# Fitting a nanobody to a helix on a nucleotidyltransferase

A glutamate juts from a helix of a *Phaeodactylibacter xiamenensis* nucleotidyltransferase, with hydrophobic side chains on one side and a lysine-rich loop on the other. Our nanobody sits across this patch. All structures and binding outcomes here are predictions, with no measurements behind them.

The target sequence: MQLKQQHIDIIQRYFSQQPVKRAYLFGSYAKAEADANSDVDILVDLEYKEGIGLLFIEMQLALEDLLKKKVDLVSTKALSKHIAPLIEKDKRLIYEK

The starting nanobody: QVQLQESGGGLVQPGGSLRLSCAASGRTISDYHMSWFRQAPGKEREFVAVASRYGGRTFYADSVQGRFTVSRDDAKNTVYLQMNSLKPEDTAVYYCAILEYDGGGFDVKYWGQGTQVTVSS

Predicted starting complex, target first:
């Protein structure tokens, strides 16, 4: 199953109010392999340089409330060199500033 | 109408452990992100940990990551904070809190009364 357009619109509106340059869908929703219980996996390219912080936690919780689904938010700076190529292969752009 | 009552605070030596509990009444916690904050004397309240209502995911402030564990038991309407490897800088009043999203960010909807944790050097 794919992520519905109404959810993509919610994500885009939310990120437009945040320090996010780009966001990508990855994982099962990006591959159209998700079920109703699947996490929404989102990769973000942030404007600030600090990596993981309180703002990042707030964004994850906000998206979960807005989408009413589990959200796994990952920063591009937090990706390991071993996992990044796997995500690059399947990721799909859903927001650009 | 919601009451949050923390317990389990006390005096502990550096390197020790404490387990805090937060019993909720008036509402079921299953509907909320449940969080812990703390306030040291003369400082602002700061975020410590949150247990998300969705799947029980947990997130931590950098200062406590790897030492503290938040958990929730929705059937008992209770939230816990296991604090290990305590340091003097962990000395604070610890508050349980219910978070609510208001469209612009998260606000604390309800605060607990607080429990004192003192780590003596």
């Amino acid at each position: 199953m794919q992520l519905k357009q109404q959810h993509i619109d919610i994500i885009q509106r939310y990120f437009s109010q945040q320090p996010v340059k780009r966001a990508y869908l990855f994982g099962s929703y990006a591959k159209a392999e998700a079920d109703a219980n699947s996490d929404v996996d989102i990769l973000v390219d942030l404007e600030y340089k600090e990596g993981i912080g309180l703002l990042f936690i707030e964004m994850q919780l906000a998206l979960e409330d807005l989408l009413k689904k589990k959200v796994d938010l990952v920063s591009t700076k937090a990706l390991s060199k071993h996992i990044a190529p796997l995500i690059e292969k399947d990721k799909r752009l859903i927001y650009e500033k | 109408q919601v009451q949050l009552q923390e317990s389990g605070g006390g005096l502990v030596q550096p390197g020790g452990s404490l387990r805090l509990s937060c019993a909720a009444s008036g509402r079921t916690i299953s509907d909320y992100h449940m969080s812990w904050f703390r306030q040291a004397p003369g400082k602002e309240r700061e975020f410590v940990a949150v247990a998300s209502r969705y799947g029980g995911r947990t997130f931590y402030a950098d200062s406590v990551q790897g030492r503290f564990t938040v958990s929730r038991d929705d059937a008992k309407n209770t939230v816990y904070l296991q604090m290990n490897s305590l340091k003097p800088e962990d000395t604070a009043v610890y508050y349980c809190a219910i978070l609510e999203y208001d469209g612009g960010g998260f606000d604390v909807k309800y605060w607990g009364q607080g429990t004192q944790v003192t780590v003596s050097s």

Numbering runs sequentially along each chain, not by an antibody scheme. The target's glutamate, E64, meets the nanobody's CDR2. Nearby, target L61 lies against binder H33, V50, F59 and F106, while framework F47 covers target L54 and I57.

Each candidate adds substitutions to the baseline, the best design so far. Substitutions always refer to the nanobody.

## G55P + R57I

Can CDR2 take a proline and an isoleucine? G55 grazes target K70, while R57 forms salt bridges with target D39 and E64, hydrogen-bonds to the V71 backbone and rests against D72.

The candidate comes out behind in the prediction, with no reliable placement on the target. Isoleucine cannot replace those polar bonds, and proline may strain the loop.

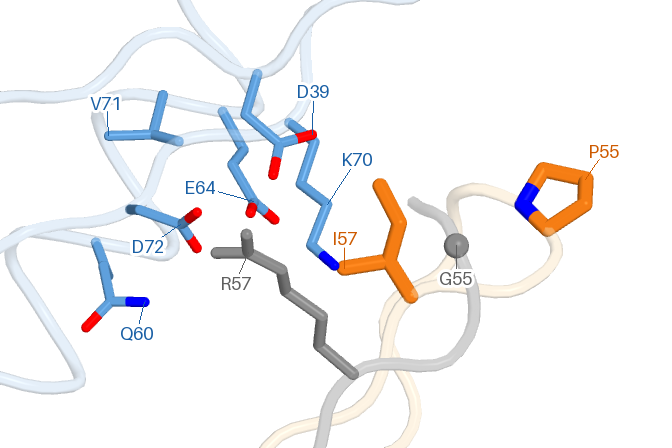
R57I and G55P near target D39, E64 and K70, with old side chains gray, new ones orange and target residues blue. These views use one predicted model apiece and draw its polar contacts as dashes; some don't hold up in repeat predictions, and the text doesn't count them.

## Y54K + R57H

What if the positive charge moves along CDR2? Y54, which lies against target E64 and K68, becomes lysine, and the salt-bridging R57 becomes histidine.

Predicted affinity is lower, and the docking is uncertain. Histidine is shorter than arginine and mostly neutral, while the lysine may be repelled by the target's own lysines.

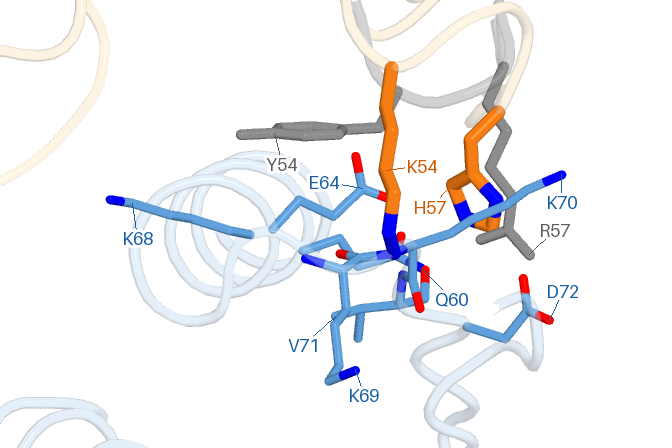
R57H and Y54K near target E64, K68 and K70.

## S52W + Y54F + Y101R

How do larger side chains at 52 and 101 fare alongside phenylalanine at 54? S52 hydrogen-bonds to target E64, Y54 touches E64 and K68, and CDR3's Y101 covers A62 and L66.

This is a poorer predicted binder, without a dependable binding geometry. Tryptophan may suit the acidic E64 badly, or arginine may be a weak substitute for Y101's ring.

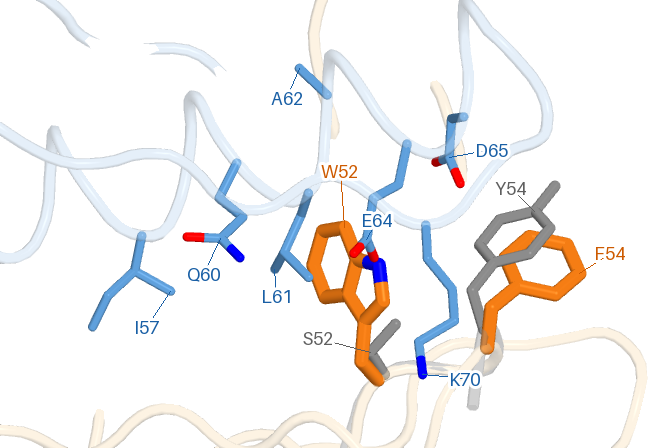
Y54F and S52W overlaid on the baseline pose, near target L61, E64 and K70.

## S52M + G55A

Does CDR2 accept more hydrophobic residues? S52 supplies its hydrogen bond to target E64, and G55 just reaches K70.

The pair is predicted to be damaging, and no clear complex emerges. Methionine gives up the serine hydroxyl, which could leave E64 short of a partner.

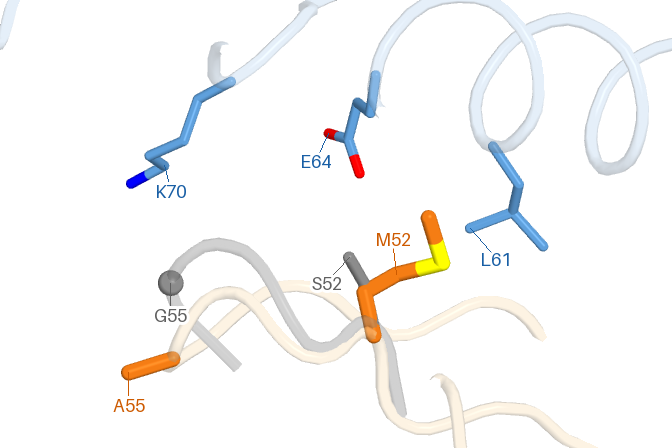
S52M and G55A overlaid on the baseline pose, near target L61, E64 and K70.

## V50P + Y54I + L99P

What do two prolines and an isoleucine do? V50 sits against target L61, CDR3's L99 brushes it, and Y54 contacts E64 and K68.

They are predicted to destabilize the complex, whose arrangement becomes uncertain. Proline removes a backbone hydrogen-bond donor, so distortion of the nanobody is plausible, as is a cost from losing the ring at 54.

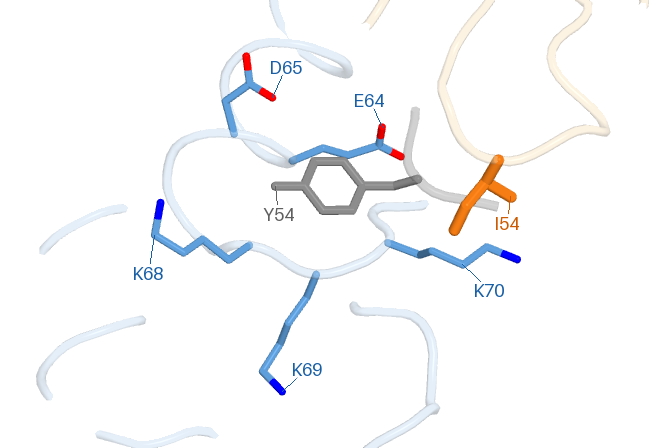
Y54I overlaid on the baseline pose, near target E64 and K68.

## H33R + S52G + F106L

Can all three CDRs change at once? CDR1's H33 touches target L61 and hydrogen-bonds to D65, S52 bonds to E64, and F106 covers L61 and A62.

The prediction puts this candidate behind and cannot position it reliably. Glycine loses the bond to E64, and arginine may not fit where histidine does.

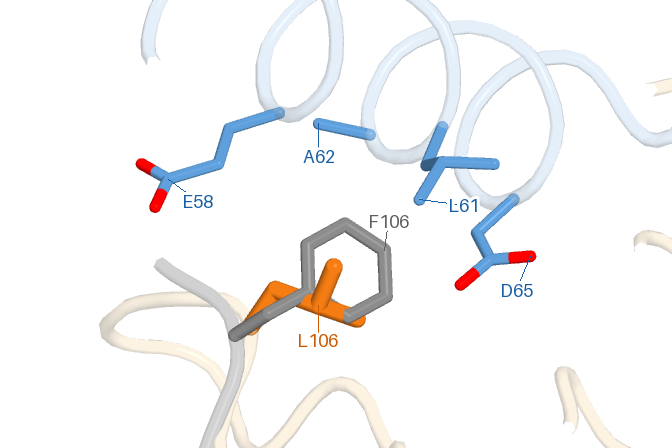
F106L overlaid on the baseline pose, near target E58, L61 and A62.

## S52R + Y54F

What about arginine at 52 with phenylalanine at 54? S52 hydrogen-bonds to target E64, and Y54 leans on E64 and K68.

Predicted affinity is far higher, making this the new baseline. R52 forms salt bridges with target E64 and D72, hydrogen-bonds to the V71 backbone and touches Q60 and L61, despite the like charge of nearby K70. F54 spreads across E64, K68, K69 and K70.

Elsewhere, binder R53 gains a salt bridge to target D65, Y101 gains a backbone hydrogen bond to D65, and H33 reaches E64. Binder R57 lets go of D39, V71 and D72. R52 seems to take over its job, tying the target's helix to the neighboring strand, though neither substitution is tested alone.

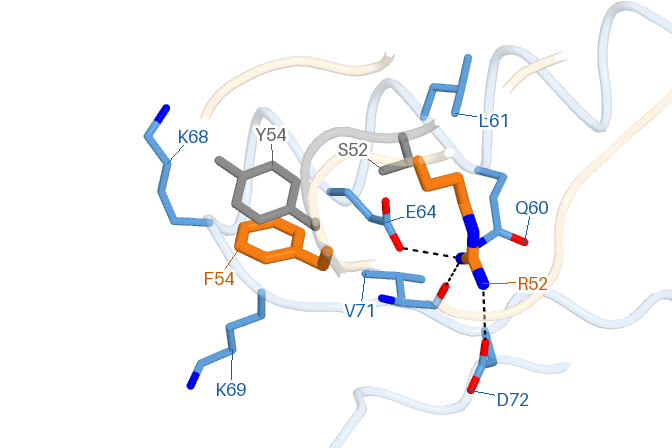
Y54F and S52R near target E64, K68, V71 and D72.

## H33V + Y101V

Can valines stand in for two rings? H33 now hydrogen-bonds to target D65 and the L61 backbone, while Y101 contacts Y14, A62, D65 and L66.

The candidate falls far behind in the prediction, with no trustworthy docking. Valine probably offers too little reach, and it cannot make histidine's side-chain hydrogen bonds.

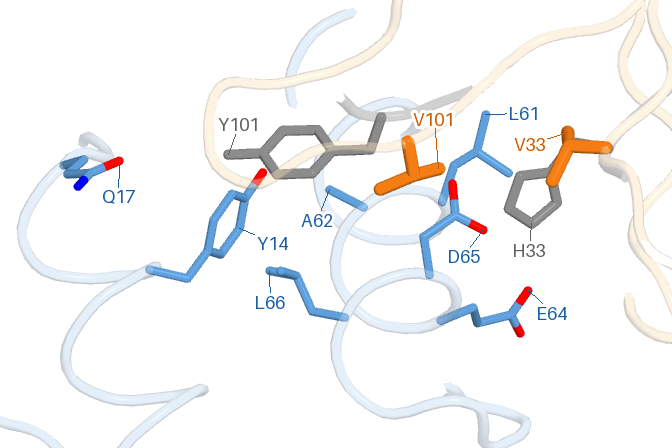
Y101V and H33V overlaid on the baseline pose, near target L61, D65 and L66.

## R52Y + G55S + F106L

How does tyrosine at 52 fare with two milder changes? R52 links target E64, V71 and D72, G55 skims K70, and F106 contacts E58, L61 and A62.

The set is predicted to be severely damaging, leaving the binding mode unresolved. Losing R52's salt bridges is the likeliest cause.

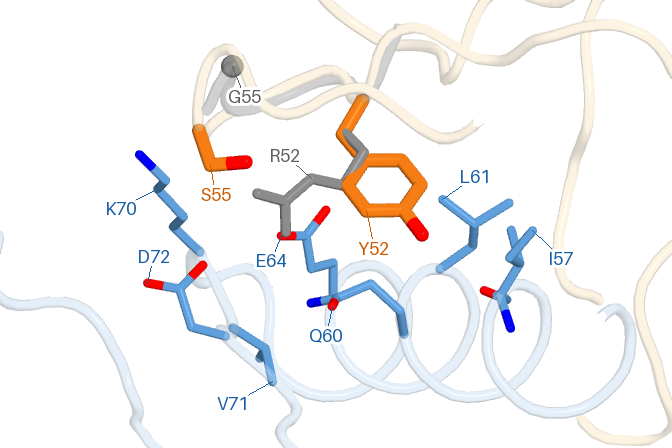
R52Y and G55S overlaid on the baseline pose, near target E64, V71 and D72.

## F54H + F59P

What happens when two phenylalanines are exchanged? F54 lies along target E64 and the lysine loop, and F59 against target I57 and Q60.

Predicted affinity is much lower, and no placement is convincing. Histidine offers the lysine stems less nonpolar surface, while proline removes a ring and may disturb the backbone.

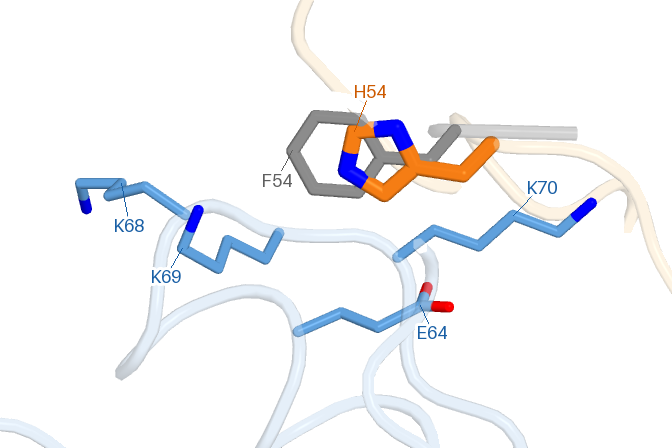
F54H overlaid on the baseline pose, near target E64, K68, K69 and K70.

## F54M + Y101I

Can aliphatic side chains do the work of aromatic ones? F54 covers the target's lysine loop, and Y101 its helix around A62 and L66.

This is a far poorer predicted binder, with an uncertain orientation. Both replacements are hydrophobic, which suggests that a flat shape matters at one or both positions.

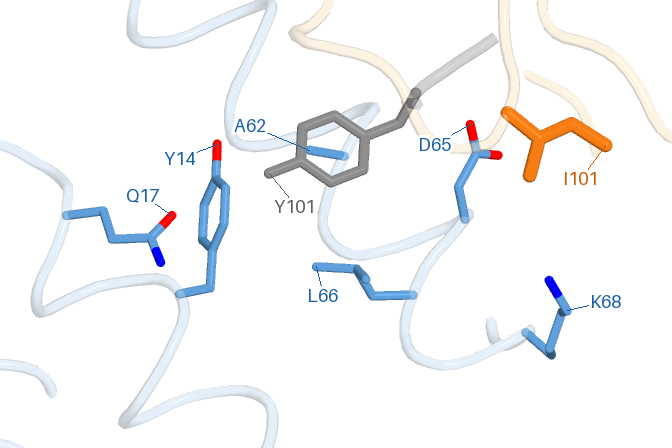
Y101I overlaid on the baseline pose, near target Y14, A62, D65 and L66.

## G56N + Y101D

How do two small polar residues fare? G56 lightly touches target K70, and Y101 rests on Y14, A62, D65 and L66.

They are predicted to destabilize the complex greatly, and no reliable structure results. Aspartate would put a negative charge beside target D65 while removing the ring, a plausible double penalty.

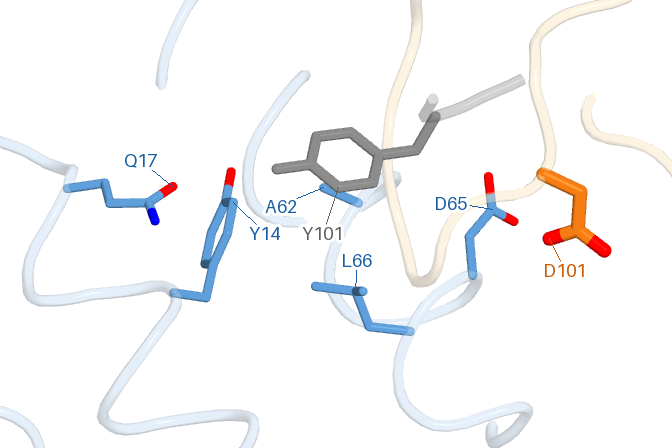
Y101D overlaid on the baseline pose, near target A62, D65 and L66.

## H33R + F54Y + F106L

What if tyrosine returns to 54, with arginine at 33 and leucine at 106? H33 bonds to target L61 and D65, F54 meets the lysine loop, and F106 touches E58, L61 and A62.

The candidate comes out far behind in the prediction and cannot be docked with confidence. Disrupting H33's hydrogen bonds is one possible cause, but the substitutions cannot be separated.

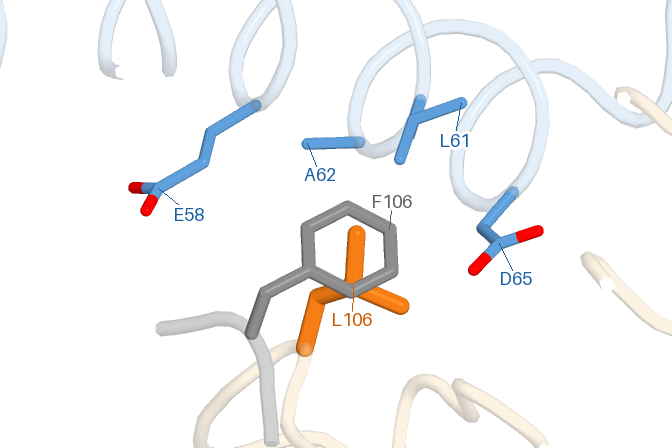
F106L overlaid on the baseline pose, near target E58, L61 and A62.

## T58S + L99I + E100K

Do changes at the rim matter? T58 in CDR2 has no lasting target contact, while CDR3's L99 and E100 only graze target L61 and D65, respectively.

The trio is predicted to be advantageous and becomes the baseline. The new residues remain just as peripheral, and binder R52 loses some packing against target L61 and E64. Reversing the charge near D65 may help, but the contacts do not explain the gain.

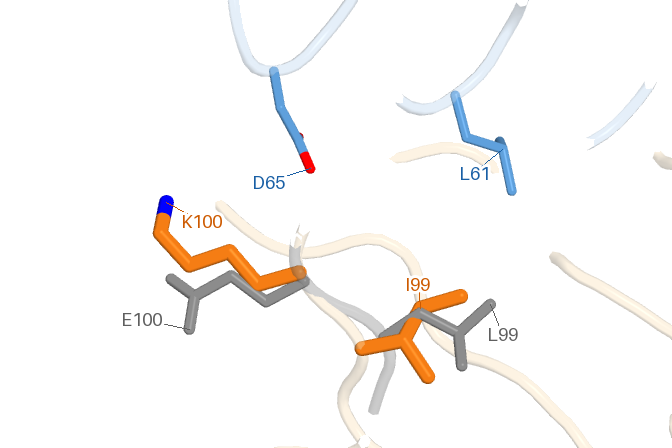
L99I and E100K near target L61 and D65.

## R57I + F59I + Y101H

Can two isoleucines and a histidine fit in? Binder R57 no longer holds the target, F59 touches target I57 and Q60, and Y101 spans Y14, A62, D65 and L66.

Predicted affinity drops sharply. The new isoleucine at 57 makes no steady contact, I59 loses target Q60, and H101 loses Y14 while keeping the helix contacts and the backbone bond to D65. Reduced coverage may contribute, though it seems a modest explanation for so large a fall.

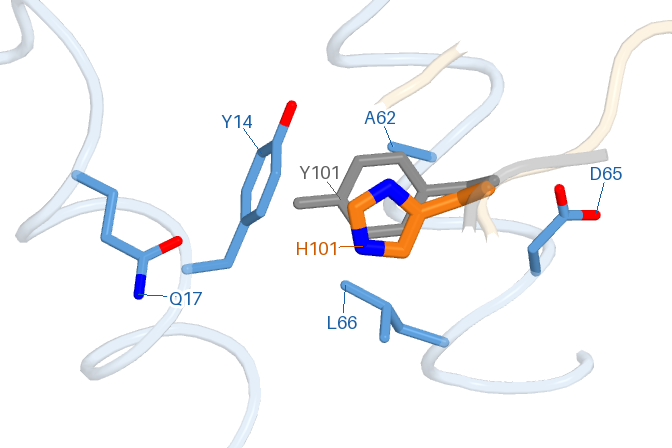
Y101H near target Y14, A62, D65 and L66.

## R53H + F54V + R57Y

What if CDR2 trades both arginines at 53 and 57 for rings, and F54 for valine? R53 pairs with target D65, F54 covers the lysine loop, and R57 has no stable partner.

The result is a much poorer predicted binder, with no well-defined complex. Histidine probably forfeits the salt bridge, and valine much of the loop contact.

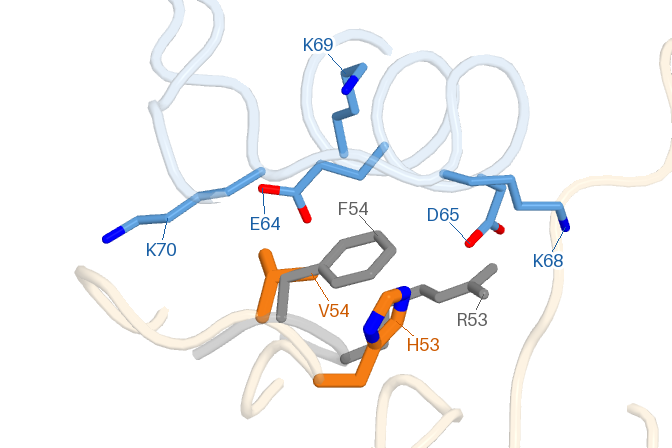
F54V and R53H near target D65, K68 and K70.

## D102S + G105E + F106D

How does a more polar CDR3 fare? D102 and G105 have no steady target contacts, whereas F106 lies against target E58, L61 and A62.

This candidate comes out ahead in the prediction and becomes the baseline. S102 brushes target L66, while E105 and D106 make no lasting contact. Binder Y101 picks up target L61 and releases Y14 and L66. The loop may resettle so that Y101 partly replaces F106, but the contacts leave the gain largely unexplained.

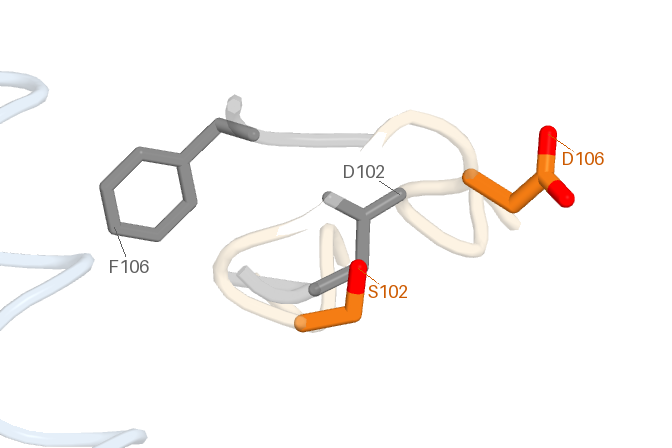
F106D and D102S, with the old binder overlaid on the new pose and no target residue close enough to draw.

## What this target wants

The best design carries S52R + Y54F + T58S + L99I + E100K + D102S + G105E + F106D. It has a confidently modelled interface and is a far better predicted binder than the start.

Its sequence: QVQLQESGGGLVQPGGSLRLSCAASGRTISDYHMSWFRQAPGKEREFVAVARRFGGRSFYADSVQGRFTVSRDDAKNTVYLQMNSLKPEDTAVYYCAIIKYSGGEDDVKYWGQGTQVTVSS

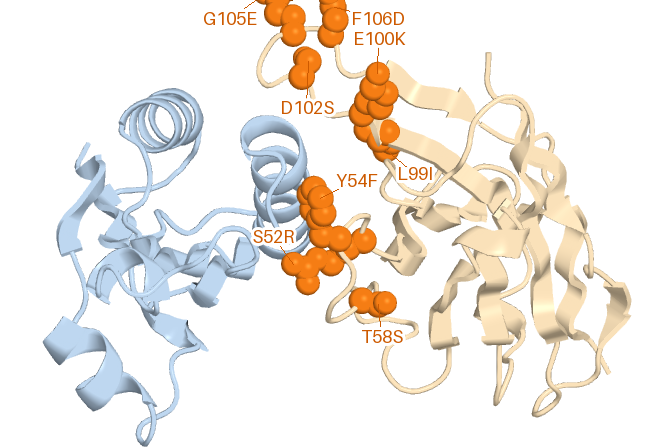
The whole final complex, with the target pale blue, the binder pale orange and side chains that differ from the start as orange spheres.

The predictions favor a long, positive side chain at binder position 52, where arginine joins target E64, D72 and the V71 backbone, together with phenylalanine at 54 along the lysine loop. Target D65 is met by hydrogen bonds from H33 and Y101 and by a salt bridge from R53. The helix's hydrophobic face takes nonpolar cover: binder F47 on target L54 and I57, F59 on I57 and Q60, V50 on L61, and Y101 on L61 and A62.

The predictions disfavor candidates that replace H33 or Y101, put nonpolar residues or glycine at 52, remove the six-membered ring at 54, or introduce prolines. These substitutions all come in combinations, so individual blame is uncertain. There appears to be more freedom at 58 and in CDR3 around Y101, where even F106 can go when its neighbors change with it.